# Nanobody design review: Immunity 22 family protein

The target was an Immunity 22 family protein from Bacillota.

Target sequence: MEKQGWVSVWLGNINDEDSIGEYVDLTYDEDGESVPSQFFIDFKIDVDETDEDTIEKEVYKNSSSDIATLLDGCSYEEIVIPKIQKSINLKKSYNAVILIYNFQYQNEISSTGAFDFITATNYE

Starting nanobody, numbered sequentially along the chain: EVQLVESGGGVVQPGGSLRLSCAASGFTLSDYAMYWYRQAAGIERELIASINRRGRTDYVDSVKGRFTISRDNSENTMYLQMNSLRAEDTGLYYCARGKGKSGRAPSFIEYWGQGTLVTVSS

In silico complex, binder last:
Amino acid sequence: MEKQGWVSVWLGNINDEDSIGEYVDLTYDEDGESVPSQFFIDFKIDVDETDEDTIEKEVYKNSSSDIATLLDGCSYEEIVIPKIQKSINLKKSYNAVILIYNFQYQNEISSTGAFDFITATNYE
Amino acid sequence: EVQLVESGGGVVQPGGSLRLSCAASGFTLSDYAMYWYRQAAGIERELIASINRRGRTDYVDSVKGRFTISRDNSENTMYLQMNSLRAEDTGLYYCARGKGKSGRAPSFIEYWGQGTLVTVSS
Repeated sequence: MEKQGWVSVWLGNINDEDSIGEYVDLTYDEDGESVPSQFFIDFKIDVDETDEDTIEKEVYKNSSSDIATLLDGCSYEEIVIPKIQKSINLKKSYNAVILIYNFQYQNEISSTGAFDFITATNYE
Repeated sequence: EVQLVESGGGVVQPGGSLRLSCAASGFTLSDYAMYWYRQAAGIERELIASINRRGRTDYVDSVKGRFTISRDNSENTMYLQMNSLRAEDTGLYYCARGKGKSGRAPSFIEYWGQGTLVTVSS
């Protein structure tokens, strides 16, 4: 759901910046309406509850199981990283990150095989 | 103190070229997602190009193939090469730095330059 001051975090494994862009980035039809990407379809995210200008994504050359390494440089990192580190212990390594700000993910789907929903937290 | 200073704007004929510069101080430009925006008279600023800290670029459709964003880390400067200029490209051009170092979330712009004027007229 749209929720000011919240960020939802996914971690995954994907090959490169082109692949994560293709997976996540919205496209537009001939009437100018947004078309959900495969990421939005996989996690059943309603595009209208999100603002694409608040989506951050990152792909690393090497995988890691360290939250601070994976979320390095994200917006509001000084708040987001410590909160997630205190509450989440990763069970596997990831090389990719997707964040949606001002959105709290509430659907039942926690994993697609490529990406796992990790948590949502308040950054304000 | 973080500062962004644009230069290189001017008057040019349609089909002409300009190269804009954005000199950064107070931070390392290559550590951040950086942006070019433009603003025509009476219109909101619009994002036109971005470069992430890894050097990956992105453009809005109206400038693809005509504009090229780049940077020179030794000069701590970002550039916008504008070719095949059109009348609708007239406006104030701003460089901007995101709050985050990674990712491209243009809703989180933390610093703006003063702008440099580009006028495309026959």

Nothing was measured in a lab: structures and outcomes alike were computed predictions.

## 1. R54I

The predicted outcome of R54I for target engagement was a loss against the starting design. In the binder's CDR2, R54 had formed salt bridges with target E17 and E58 and a hydrogen bond to the V59 backbone. An isoleucine side chain can make none of these, a likely reason the candidate had no reliable pose.

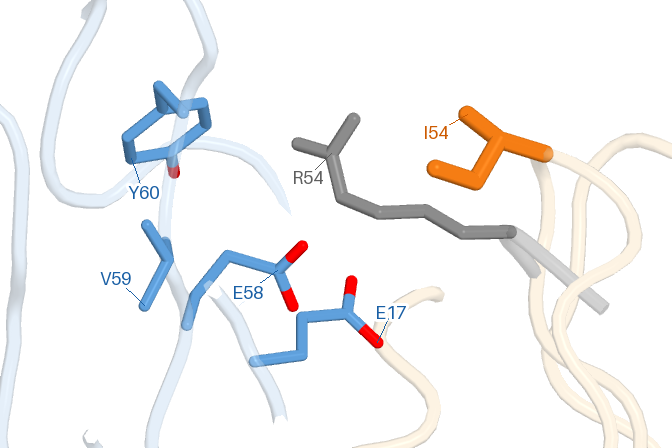
R54I, with the old side chain in gray, the new one in orange, and target E17, E58, V59 and Y60 in blue. Here and below, any dashes link polar atoms that lie close in one sampled model; some don't hold up in repeat predictions, and the text doesn't count them.

## 2. G100Q

In the G100Q candidate, the modelled interaction was weakened. G100, in CDR3, had only grazed target G73, C74 and S75. The candidate could not be placed with confidence, so contacts gave no explanation, though the loop may need glycine's small size or flexibility.

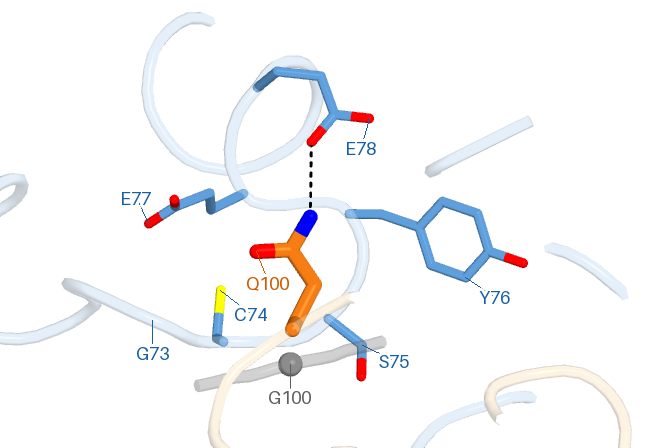
G100Q beside the target stretch from G73 to E78.

## 3. F108H

Predicted binding after F108H was sharply reduced. The CDR3 phenylalanine had rested against target T54, S75, Y76 and Y101. Histidine gave no dependable pose, and its smaller, more polar ring probably suited this tyrosine-lined patch poorly.

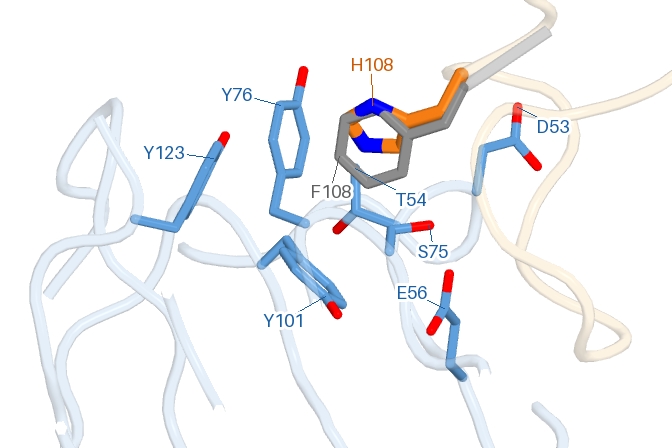
F108H laid onto the earlier design's pose, near target T54, S75, Y76 and Y101.

## 4. A105F

The computed outcome of A105F was a loss of engagement. A105, in CDR3, had lain against target E56, while the phenylalanine candidate's placement was uncertain. A bulky ring may have been hard to fit where a methyl group had sat.

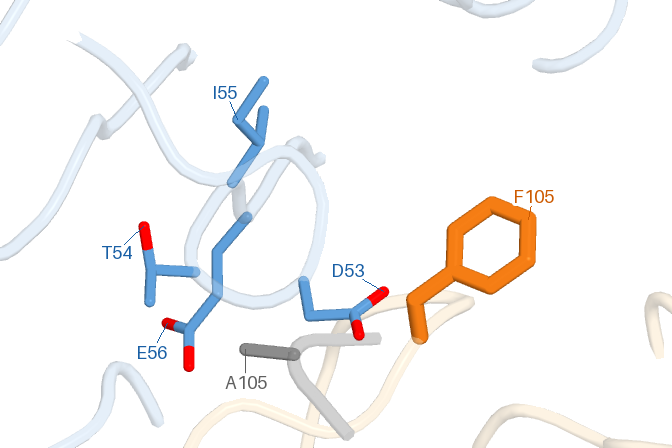
A105F laid onto the earlier design's pose, beside target D53 through E56.

## 5. K101S

With K101S, the predicted interaction was weakened. K101, in CDR3, had touched target G73 and shared a backbone hydrogen bond with it. Serine could in principle keep that bond, so the lack of a convincing pose suggested a role for lysine's length or charge.

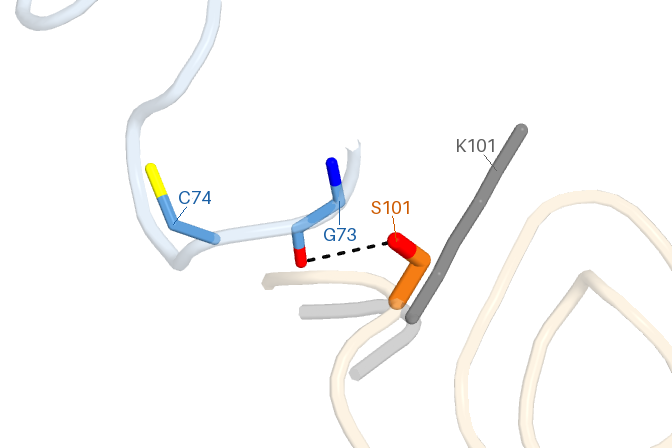
K101S with target G73 and C74.

## 6. F108L

Binding after F108L was predicted to fall. No trustworthy pose showed whether leucine retained the ring's contacts with target T54, S75, Y76 and Y101. It cost less than histidine, suggesting that hydrophobicity helped here but could not replace a broad aromatic face.

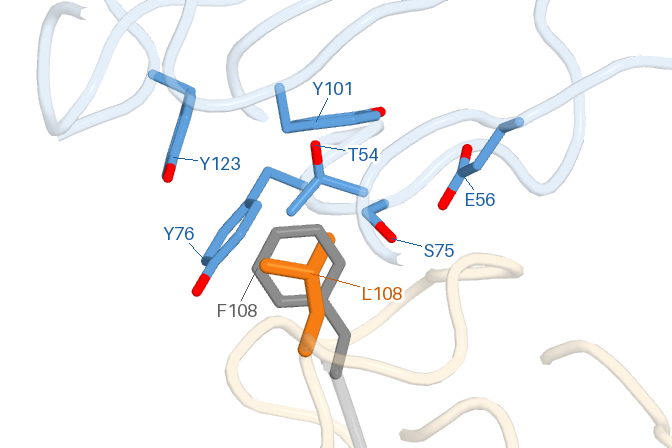
F108L among target T54, S75, Y76 and Y101.

## 7. S102I

The predicted outcome of S102I was a large improvement in engagement. Serine, in CDR3, had made hydrogen bonds to the backbone of target G73. Isoleucine kept the backbone-to-backbone bond and added packing against target E56, E58, G73 and C74. Covering this surface, which includes the glutamates' nonpolar stems, apparently outweighed losing the hydroxyl. This candidate replaced the starting design as the current lead.

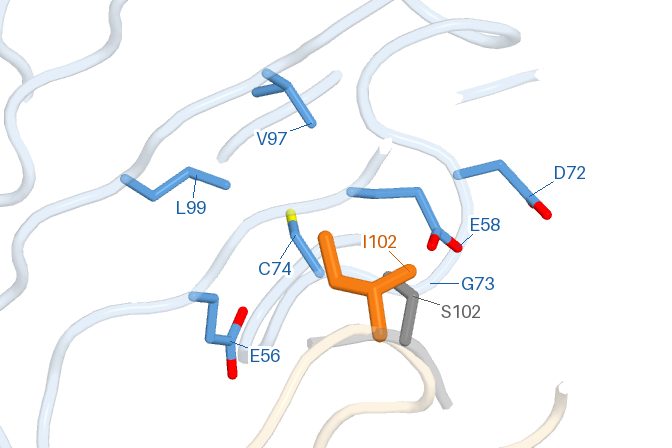
S102I with target E56, E58, G73 and C74.

## 8. K99W

In the K99W candidate, the modelled interaction was greatly weakened. In the current lead's CDR3, K99 lay against target Y76 and formed a salt bridge with E78. Tryptophan kept the tyrosine contact but lost the bridge, which pointed to the importance of a positive charge.

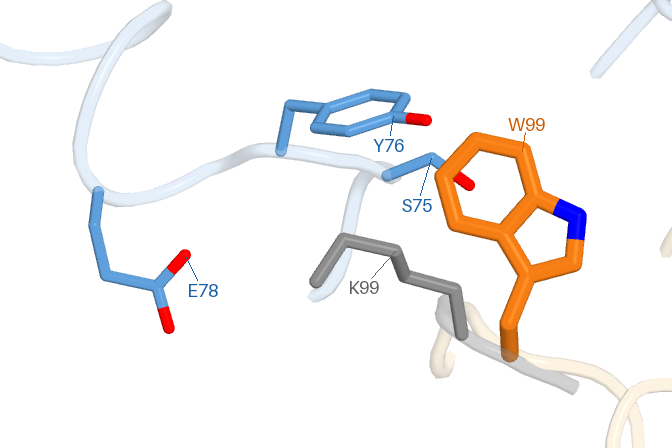
K99W beside target S75, Y76 and E78.

## 9. N52R

Expected binding after N52R was much reduced. N52, in CDR2, had made a hydrogen bond to target E17. Arginine lost it and brought a positive charge close to target K57, probably exchanging a short polar contact for repulsion.

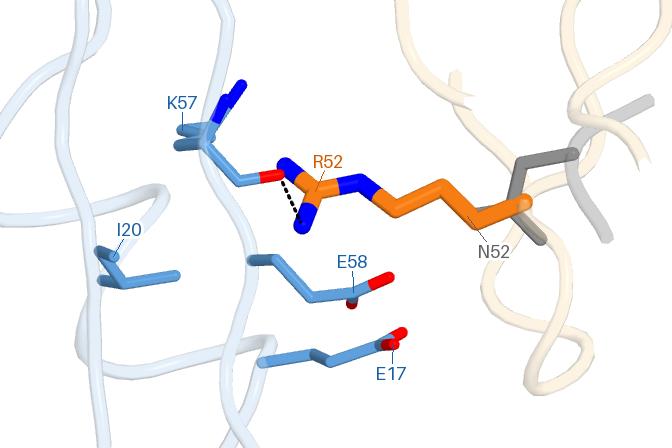
N52R with target E17, I20, K57 and E58.

## 10. R53K

The computed outcome of R53K was a large loss of engagement. R53, in CDR2, had bridged target E58 and D72, whereas lysine paired only with D72. Binder R54 gained packing against target E58, but binder N52 lost its hydrogen bond to target E17. Arginine's broad guanidinium group seemed necessary to span both acids.

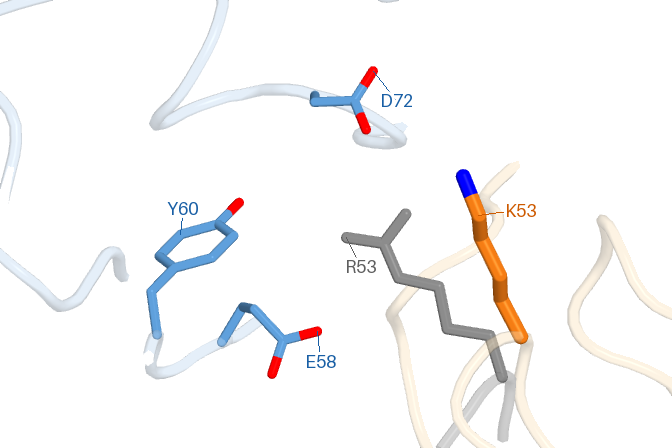
R53K near target E58, Y60 and D72.

## 11. N52Y

With N52Y, the predicted interaction was weakened. Tyrosine gave up the hydrogen bond to target E17 and found no lasting contact. Binder R56 also lost its salt bridge with target D18 and ended up near the like-charged target K57. As with arginine, a larger residue appeared to fit position 52 poorly.

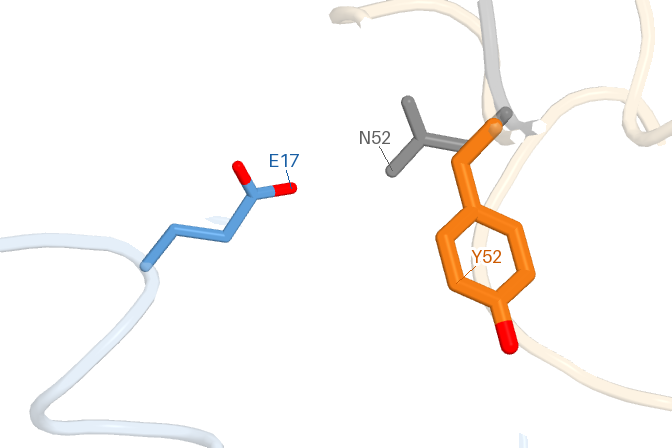
N52Y beside target E17.

## 12. F108K

Modelled binding after F108K dropped steeply. Lysine replaced the ring that had covered target T54, S75, Y76 and Y101 with a flexible, charged chain, and no credible pose emerged. Together with histidine and leucine, this suggested a preference for a nonpolar aromatic group.

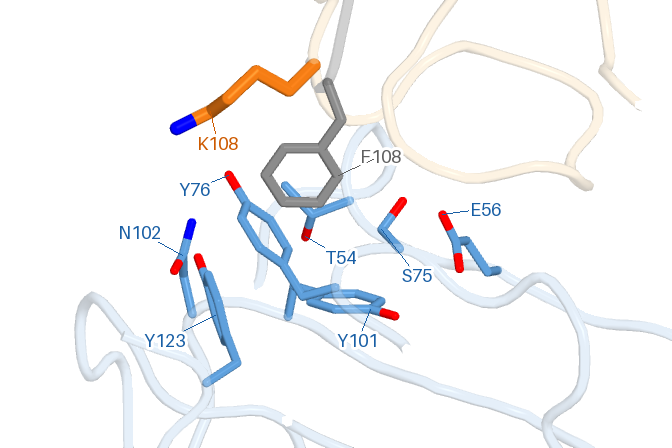
F108K laid onto the earlier design's pose, near target T54, S75, Y76 and Y101.

## 13. P106L

The predicted outcome of P106L was a large gain in engagement. Proline, in CDR3, had rested on target D53. Leucine kept that contact and added a backbone-to-backbone hydrogen bond with it, while binder S107 gained a hydrogen bond to target D51. Proline lacks an amide hydrogen and restricts the chain, so the benefit may have come mainly from freeing the backbone. The current lead now carried S102I and P106L.

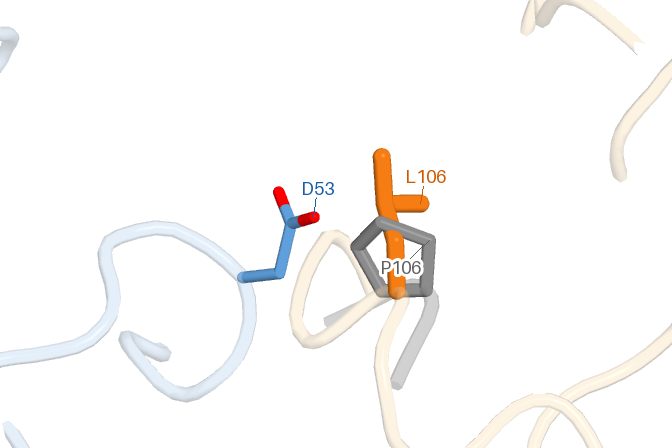
P106L beside target D53.

## 14. R104S

In the R104S candidate, the computed interaction was weakened. R104, in CDR3, had only brushed target E52, D53 and I55. Serine hydrogen-bonded to the target's D53 backbone and touched T54. However, binder A105 lost its contact with target T54, and binder S107 lost its hydrogen bond to target D51 and its backbone pairing with D53. Those neighbouring losses probably outweighed the local gain.

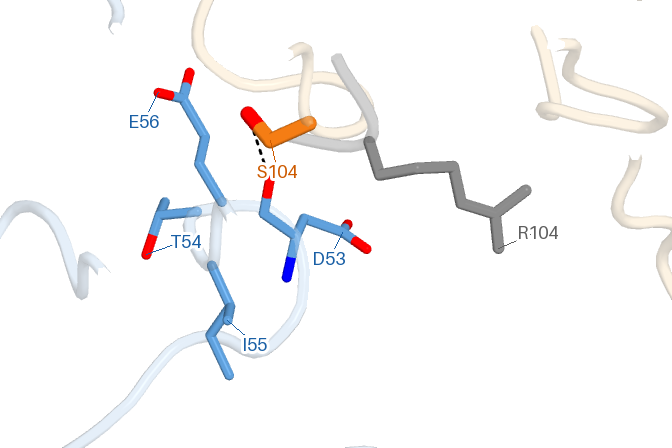
R104S with target D53, T54, I55 and E56.

## 15. A105K

Predicted binding after A105K was greatly reduced. Alanine had fitted against target T54 and E56, while lysine merely skimmed target D25, L26 and E52. Binder L106 and S107 lost hydrogen bonds to target D53 and D51, respectively. A salt bridge from binder R54 to target E17 and packing of binder F108 against target T54 were gained but did not compensate. Like phenylalanine, lysine seemed too large here.

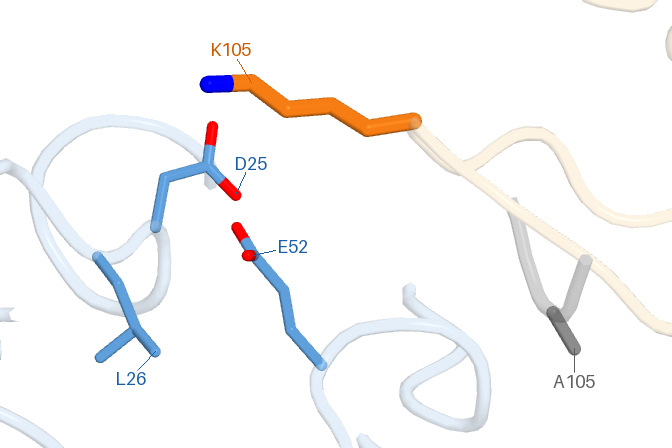
A105K, with the old binder laid onto the new pose, near target D25, L26 and E52.

## 16. R53H

The modelled outcome of R53H was a large loss of engagement. Arginine had paired with target E58 and D72 and hydrogen-bonded to the D72 backbone. Histidine, shorter and mostly neutral, left the pose uncertain. Alongside the lysine result, this implied a need for both arginine's charge and its shape.

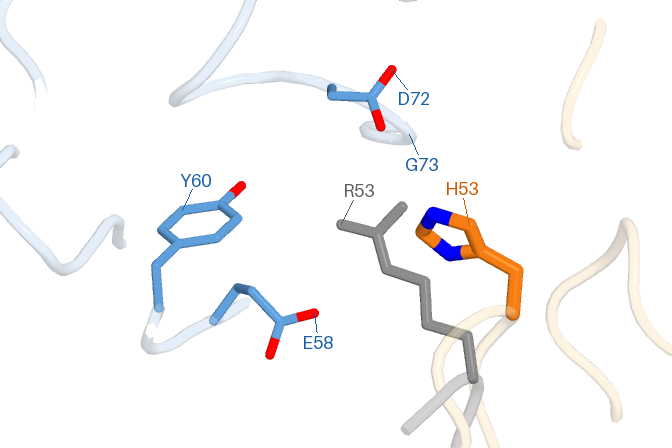
R53H with target E58, Y60, D72 and G73.

## 17. K99R

With K99R, the predicted interaction was strengthened. Arginine retained lysine's contact with target Y76 and salt bridge with E78, and also lay against S75. Unlike tryptophan, it offered a flat group while keeping the charge, a plausible source of the gain. K99R joined S102I and P106L in the current lead.

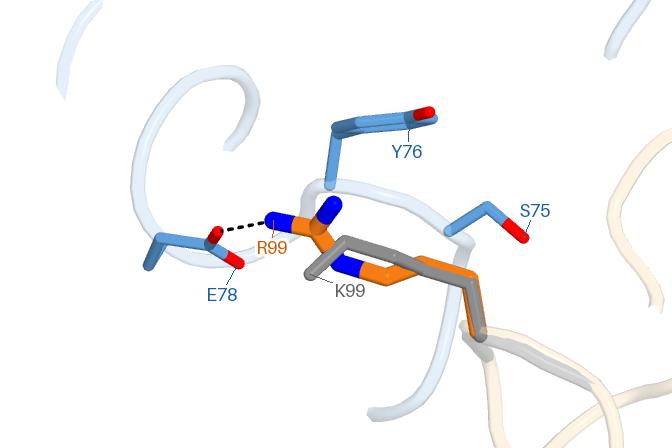
K99R beside target S75, Y76 and E78.

## 18. R56A

Expected binding after R56A was reduced. R56, in CDR2, had touched target E17 and formed a salt bridge with D18, and alanine kept only the E17 contact. Binder I102 gained packing against target K57, while binder R99 lost its contact with target S75. The missing salt bridge was the simplest explanation, and the edit was not kept.

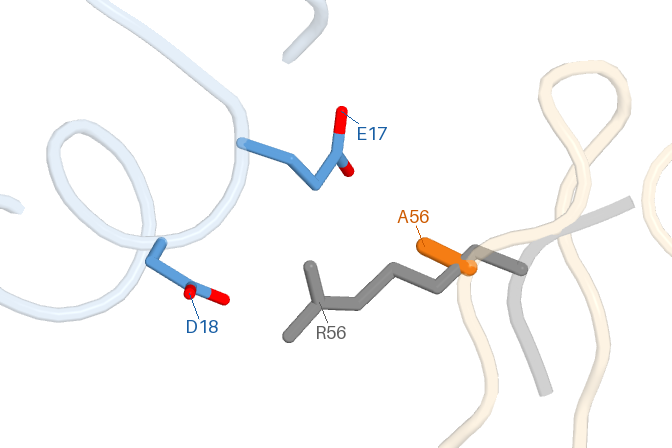
R56A with target E17 and D18.

## The final design

The best candidate carried K99R, S102I and P106L, and its confidently modelled interface ranked far above that of the starting design.

Final nanobody: EVQLVESGGGVVQPGGSLRLSCAASGFTLSDYAMYWYRQAAGIERELIASINRRGRTDYVDSVKGRFTISRDNSENTMYLQMNSLRAEDTGLYYCARGRGKIGRALSFIEYWGQGTLVTVSS

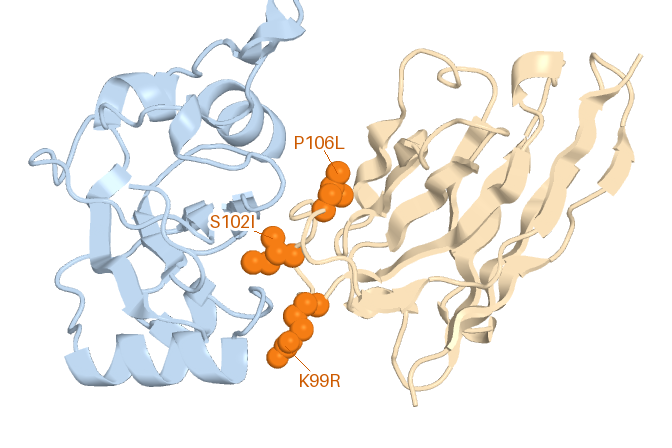
The whole final complex, with the target in pale blue, the binder in pale orange, and the side chains changed by K99R, S102I and P106L as orange spheres.

## What this target wants from a binder

The predictions favored arginines placed against specific target acids: binder R53 with target E58 and D72, R54 with E58, R56 with D18, and R99 with E78. Charge alone was not enough, since lysine ranked below arginine at binder positions 53 and 99. Position 52 did best with a short, polar asparagine directed at target E17.

In CDR3, they favored hydrophobic isoleucine at 102 against target E58, G73 and C74, and phenylalanine at 108 against target S75, Y76 and Y101. Backbone hydrogen bonds tied binder K101 and I102 to target G73, and binder L106 and S107 to target D53. Binder G100 and A105 were best left small, and K101 and R104 both outranked serine.

The binder features to avoid, on these predictions, were bulk at 52, 100 or 105, serine at 102, proline at 106, loss of the phenyl ring at 108, and removal of the arginines that met the target's acids.